Side-chain swaps in a minibinder against a Kurthia UspA domain-containing protein

The target is a UspA domain-containing protein from Kurthia.

Target sequence: MYEKIMVCVDGTEMSYKLFEQAIVVAGRYDSDVYLVRIIDMRAIPYMKSYAAMTFDQMTEDAYKKCQEVVASYKAKSDTPERYDRVNIIVEAGSPRKLITPKIAKEINPGLIICGARSPKKGAERFVGNVTMHILNTAKCDVLVVHPDL

Starting binder sequence: DLAFLLAFASAGLSSDLTTELIAKVKSGELSLAEFWAIVLIFYFPADATEEELEKKEEENPPEVAAIAREIYDGRQKVEAEDDEDDDEDEQ

A model of the two together, with the target as the first chain:
Amino acid sequence: MYEKIMVCVDGTEMSYKLFEQAIVVAGRYDSDVYLVRIIDMRAIPYMKSYAAMTFDQMTEDAYKKCQEVVASYKAKSDTPERYDRVNIIVEAGSPRKLITPKIAKEINPGLIICGARSPKKGAERFVGNVTMHILNTAKCDVLVVHPDL
Amino acid sequence: DLAFLLAFASAGLSSDLTTELIAKVKSGELSLAEFWAIVLIFYFPADATEEELEKKEEENPPEVAAIAREIYDGRQKVEAEDDEDDDEDEQ
Repeated sequence: MYEKIMVCVDGTEMSYKLFEQAIVVAGRYDSDVYLVRIIDMRAIPYMKSYAAMTFDQMTEDAYKKCQEVVASYKAKSDTPERYDRVNIIVEAGSPRKLITPKIAKEINPGLIICGARSPKKGAERFVGNVTMHILNTAKCDVLVVHPDL
Repeated sequence: DLAFLLAFASAGLSSDLTTELIAKVKSGELSLAEFWAIVLIFYFPADATEEELEKKEEENPPEVAAIAREIYDGRQKVEAEDDEDDDEDEQ
């Protein structure tokens, strides 16, 4: 069960806690882990201040950052061998067009791990629009991790 | 202080890109606004709530807050368009 686990991070320090959870689950099920980082490019056409930077340069940098984070977690871990089966995937674009229709389709994971968000004040939602779309379109189990904030 | 703001903003980027962008801001090749736009595209969560945006706006200088608002508003506009397209195209 869960031969392949896909975990979606957004590059924030908080989101890498999701990766930590993915490693815990992978240790239990002897899984390959796919660390997926989406650079959300949706706003670019509406921005006044965006400087030209190619998608390739952005994805290359995000990939290097993911490697640094994986290496950091491995160095601090009591079970560093669990990090030998981590695969990094970086894509730039629209999260709802990339996560399930493209990346999950290619990986065919048994489990997708994603995060809850704090709702706006007075609302009782814990799930953002991207995570809700994953829940509605995934063809596998989805684990929603509630960040410790 | 510019040095503090650049150091704080660069925490989410790799060291190679951070070094390059800071050098470009110092040389004048890249404006501070352009620097923050790049940083916030990388850093500002795709699933951020309006409450998270409001906190960002309160905790940051006005020019950074304005860029965060631009990103949030642009993402909401695309999200609304995608919901409309999905409903009509799927039927």

All structures and effects described here are computed, and none has been measured by experiment.

The S14Y/P45L variant of the binder is predicted to lose much of its affinity, with no reliable model of the complex. In the starting binder's loops, S14 hydrogen-bonds to target D61 and P45 rests against target T12 and R117. Tyrosine may be too bulky, or leucine may loosen a loop that proline stiffens.

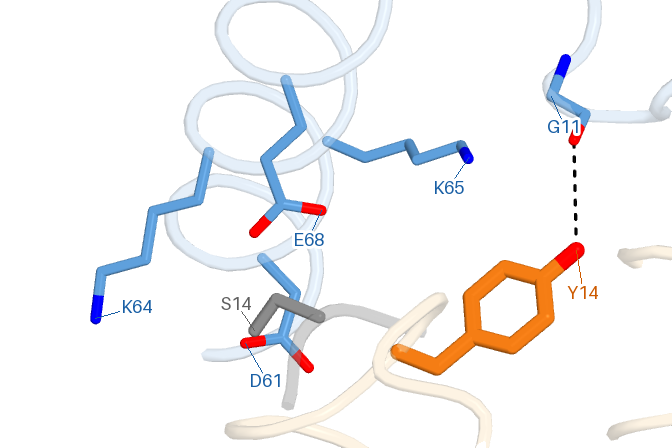
S14Y near target D61, K64 and K65, with the old side chain gray, the new one orange and target residues blue. Throughout, dashed lines are the polar contacts of just the one model drawn; the text counts only contacts that most of the models share.

With S14T/V78A/D82E, the binder is predicted to bind the target more readily. T14 preserves the hydrogen bonds to target D61 and adds packing against D61, K64 and K65. In helix 5, A78 touches target R42 but gives up Y46. Where D82 merely touched target R96, the longer E82 forms salt bridges with R42 and R96 and a hydrogen bond to S94. Both T14 and E82 plausibly help, and this mutant becomes the best design so far.

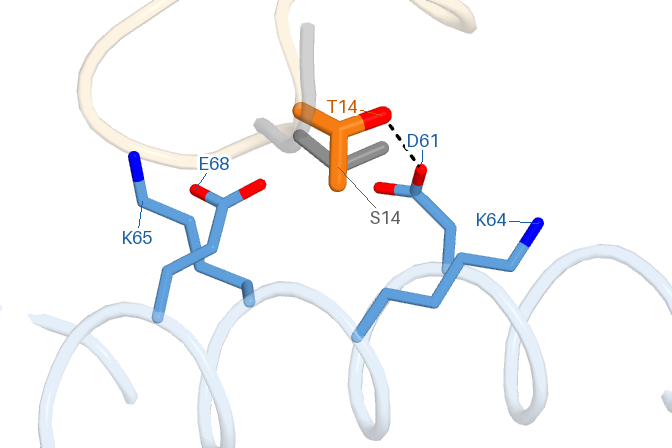
S14T beside target D61, K64, K65 and E68.

For the L13F/P45L/D47T variant, predicted binding strength shrinks sharply, and the binder cannot be placed reliably. These are all loop swaps. L13 only grazes the target, whereas D47 hydrogen-bonds to the backbone of target N129, V130 and T131. Threonine probably cannot replace a carboxylate there, although the recurring P45L is also suspect.

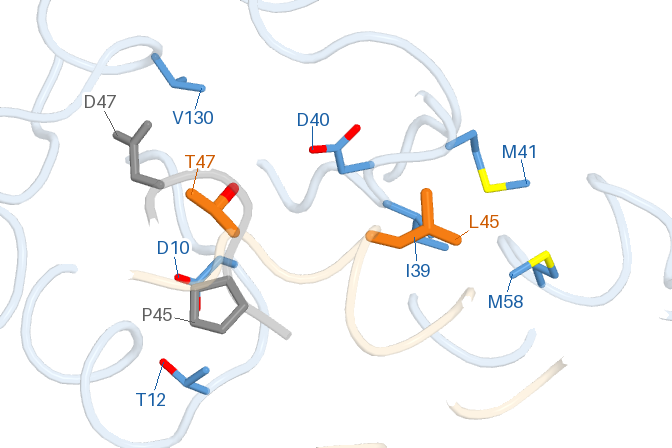
D47T and P45L, overlaid on the earlier design's pose, near target T12, D40 and V130.

The T14S/F42E/E82D variant loses much of its predicted affinity and yields no trustworthy complex. Besides undoing two earlier swaps, it replaces F42 in helix 3, which packs against target I39, M58 and A62. Burying a charge in this hydrophobic patch is likely to be costly.

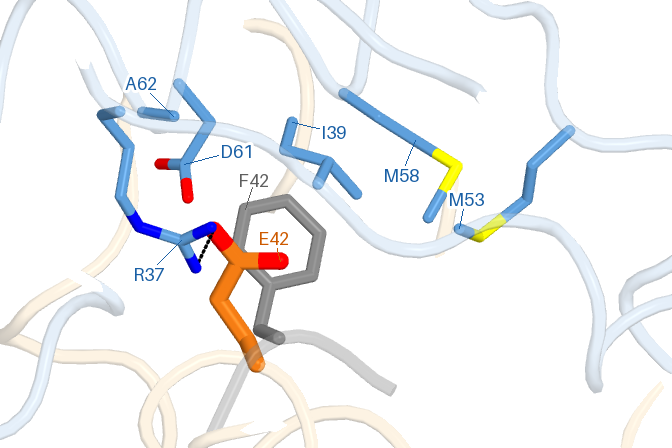
F42E among target R37, I39, M58 and A62.

With T14S/G74V/E82D, the binder is expected to bind far less readily. S14 packs less extensively than threonine, and D82 forms salt bridges with target R42 and K97 but no longer R96. In helix 5, V74 presses against target A43 and Y46, which glycine only brushed. The added bulk may displace the helix, since binder E70 and K77 lose contacts, but the reversions could also contribute.

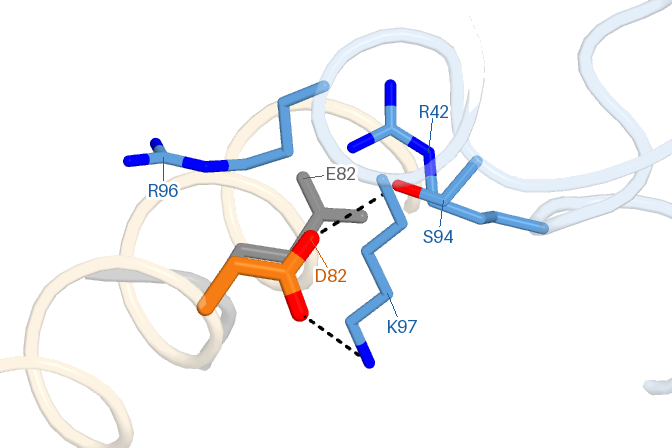
E82D beside target R42, S94, R96 and K97.

For the L13N/E34Y/E82W variant, computed binding strength falls steeply, leaving no dependable structure. Binder L13 and E34, the latter in helix 3, make only marginal contact. The likeliest cause is therefore W82, a large neutral ring that cannot form salt bridges with target R42 and R96.

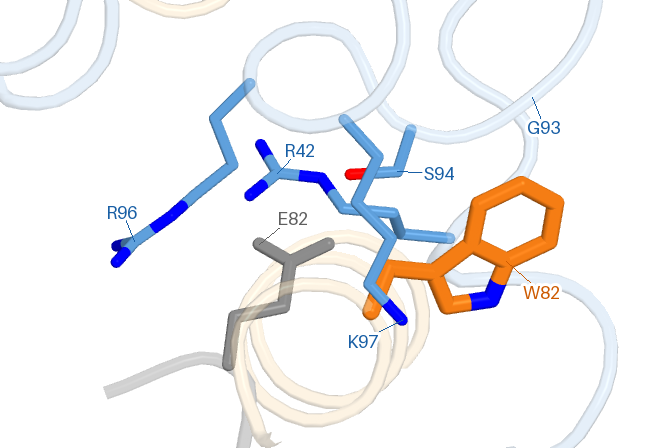
E82W, overlaid on the earlier design's pose, near target R42, R96 and K97.

The I38V/E52Y/E79G variant roughly keeps its predicted affinity and is not carried forward. V38 in helix 3 still packs against target M53, and position 52 in helix 4 makes no steady contact either way. G79 gives up salt bridges to target R42 and R96, perhaps tolerably because binder E82 engages the same arginines.

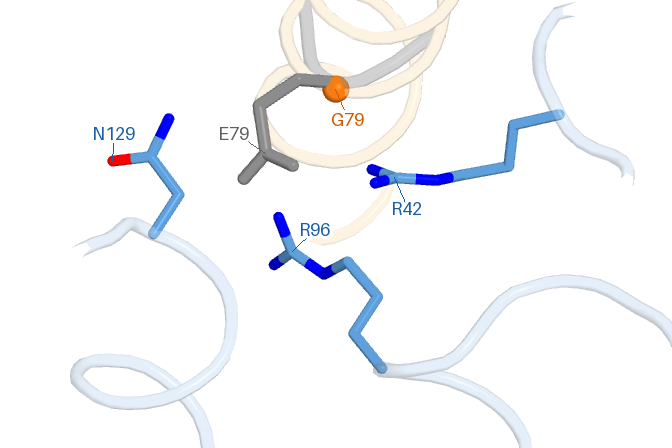
E79G near target R42, R96 and N129.

With Y43I/I71V, the binder is predicted to bind more readily, and this mutant becomes the best design so far. Position 43 in helix 3 only skims target T12 before and after. In helix 5, the smaller V71 retains target M47 but releases A43. The contacts do not explain the gain.

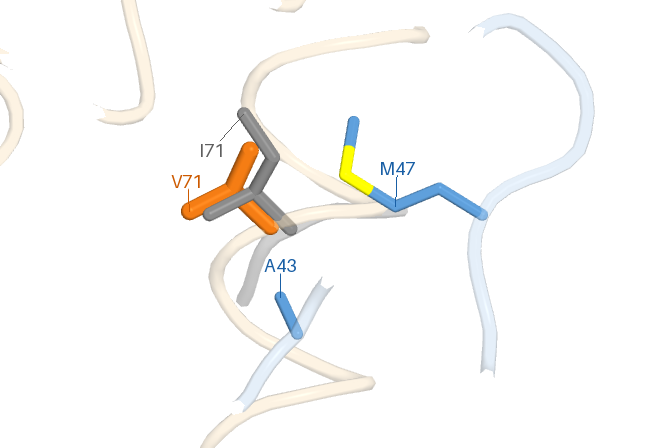
I71V beside target A43 and M47.

For the D16E/E34Q variant, predicted binding strength persists about unchanged, and the swaps are not kept. Neither acid at position 16 in helix 2 engages the target steadily. Q34 rests against target A51 as glutamate did, suggesting that charge matters little there.

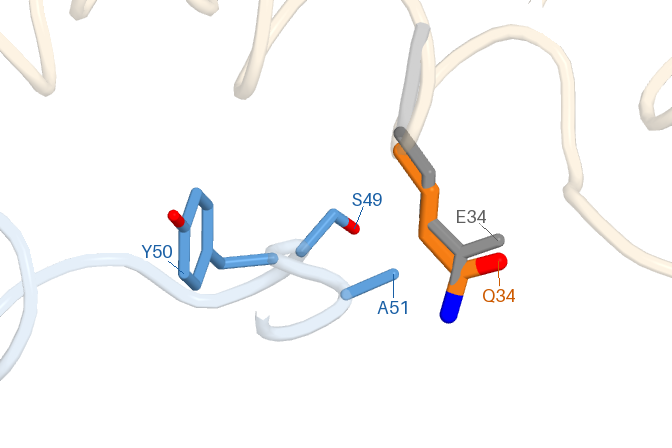
E34Q near target S49, Y50 and A51.

The F42M/A46S/T49S variant gains predicted affinity and becomes the best design so far. Flexible M42 preserves the backbone hydrogen bond to target R37 and the packing against I39 and M58, while nearby binder I38 now reaches target M58. In the following loop, the hydroxyl of S46 adds a hydrogen bond to target D40, and S49 settles against target F126. Any of these could contribute.

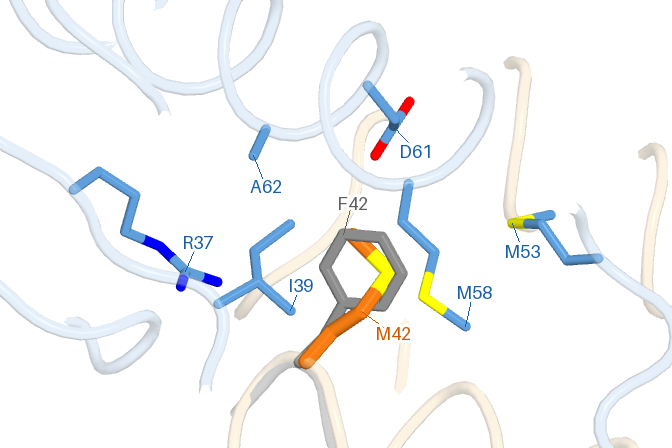
F42M among target R37, I39, M53 and M58.

With S10N/R75L/A78L, the binder is expected to bind far less readily, and no convincing complex emerges. S10 in helix 1 makes a backbone hydrogen bond to target K65. In helix 5, R75 forms a salt bridge and a backbone-directed hydrogen bond with target D40, neither of which a leucine side chain can supply. L78 may also crowd target R42.

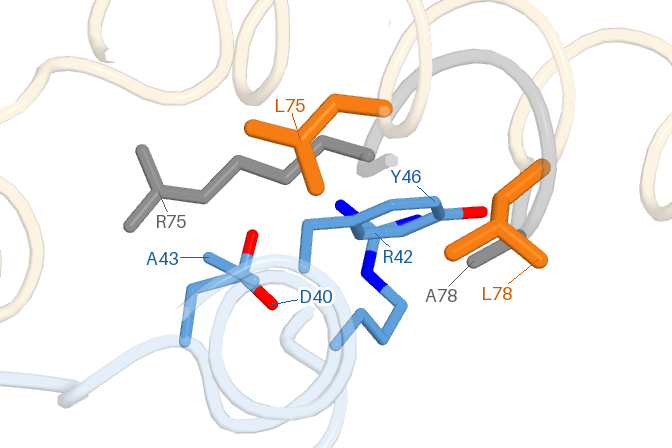
R75L and A78L near target D40, R42, A43 and Y46.

For the E20M/E34M/I41E variant, modelled binding strength shrinks greatly. M20 in helix 2 stays peripheral, and M34 leans on target A51. In helix 3, I41 packs against target I44 and M47, but E41 retains only I44. A carboxylate among these nonpolar side chains is the most plausible penalty.

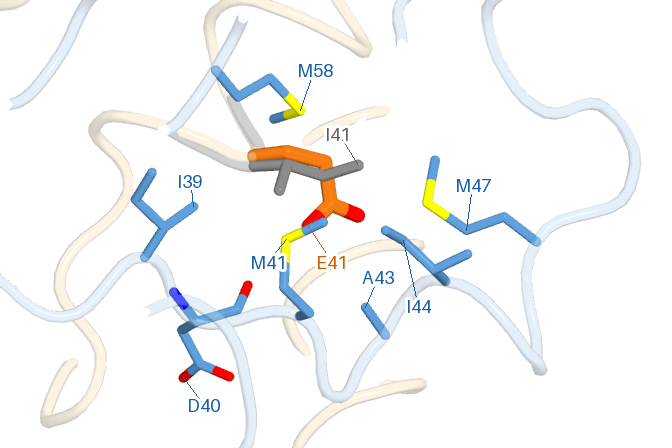
I41E among target I39, I44, M47 and M58.

The S10G/S49L/R75M variant suffers a large predicted loss of affinity. G10 preserves the backbone hydrogen bond to target K65, but L49 leaves target F126. M75 still touches target D40 without bonding to it, and binder S46 also loses its hydrogen bond there. As with R75L, an unpartnered D40 may account for much of the loss.

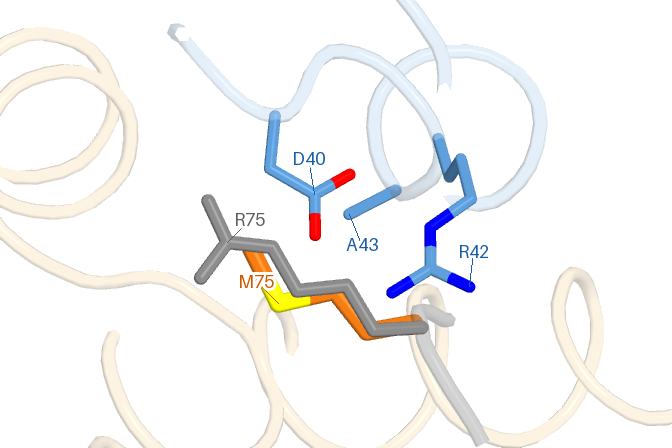
R75M beside target D40, R42 and A43.

With G12E/S46G, the binder is predicted to bind less readily. E12 in helix 1 only grazes the target, while binder S10 loses its hydrogen bond to target K65. G46 lacks the hydroxyl that bonded to target D40 and may make the loop more flexible. Either swap could be responsible.

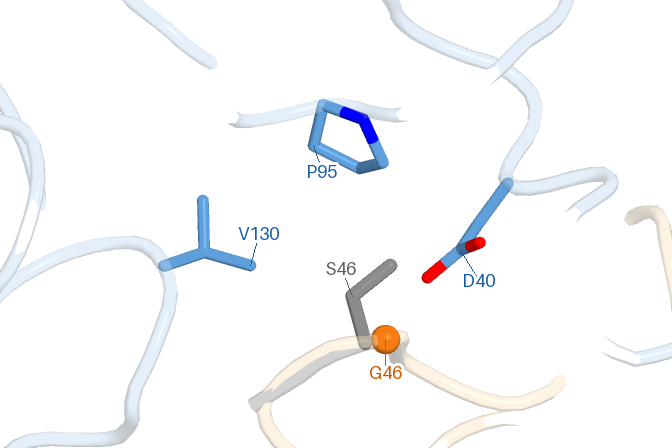
S46G near target D40, P95 and V130.

For the M42F/E82D variant, predicted binding strength shrinks. F42 makes the same contacts as methionine, although binder I38 loses target M58. D82 only touches target R96, forfeiting the salt bridges and the hydrogen bond to S94. Aspartate can reach some of these partners, as seen earlier, but seems to do so less consistently than glutamate.

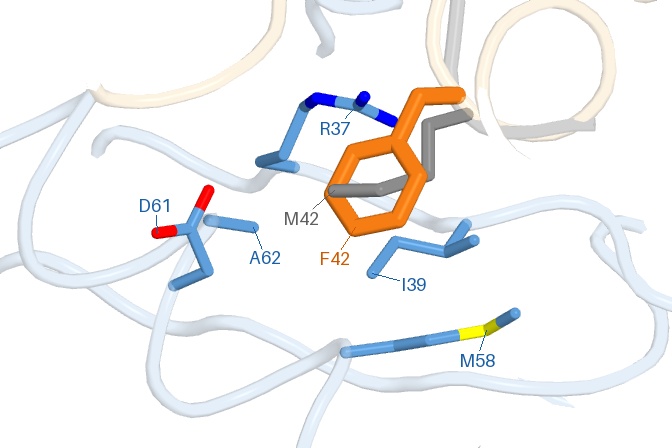
M42F among target R37, I39, M58 and A62.

The P45R/E82K/D83P variant is predicted to lose much of its affinity, and its placement on the target is uncertain. R45 would bring a positive charge near target R117, and K82 another near target R42 and R96. P83 removes a salt bridge to target R96 and probably disrupts helix 5.

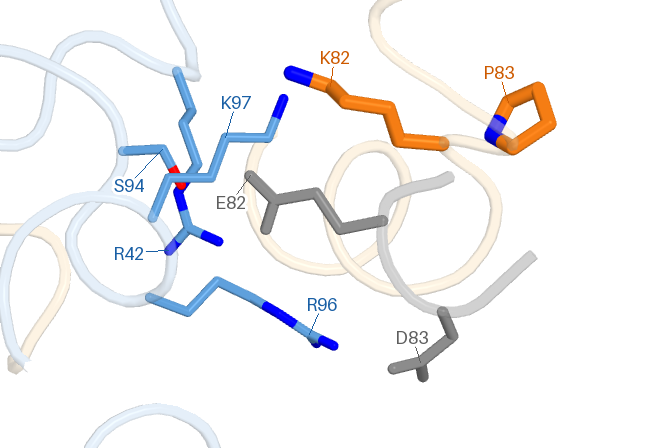
E82K and D83P, overlaid on the earlier design's pose, near target R42, R96 and K97.

The best design overall carries S14T/F42M/Y43I/A46S/T49S/I71V/V78A/D82E. It is predicted to bind far better than the starting binder, with a confidently modelled interface.

Final binder sequence: DLAFLLAFASAGLTSDLTTELIAKVKSGELSLAEFWAIVLIMIFPSDASEEELEKKEEENPPEVAAIAREVYDGRQKAEAEEDEDDDEDEQ

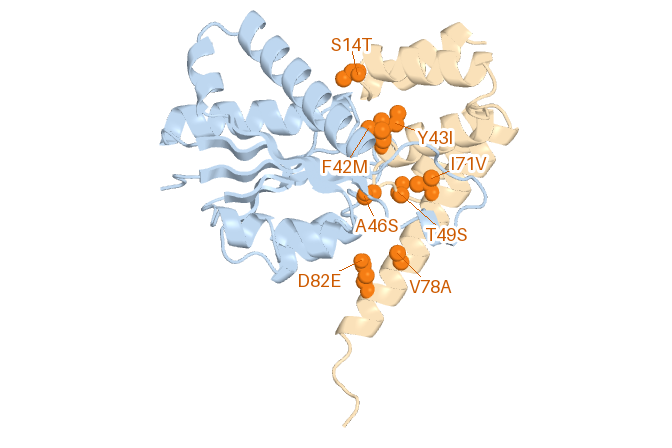
The final complex, with the target pale blue, the binder pale orange and side chains that differ from the start as orange spheres.

The predictions favor a binder that matches the target's charged patches and covers its hydrophobic one, although no swap was tested alone. Target R42 and R96 call for acidic partners on helix 5, especially glutamate at binder position 82, with E79 apparently dispensable. Target D40 is best served by arginine at 75 and serine at 46. The nonpolar surface of target I39, I44, M47, M53 and M58 suits hydrophobic side chains at binder positions 38, 41, 42 and 71. In the binder's loops, the favored residues are threonine at 14 against target D61, proline at 45, and aspartate at 47 against the backbone of target N129 to T131.

The predictions disfavor acids at binder positions 41 and 42, nonpolar residues at 75, aromatic or basic residues at 82, and replacement of P45. Added bulk at 14, 74 or 78 also appears only in mutants predicted to bind far more weakly.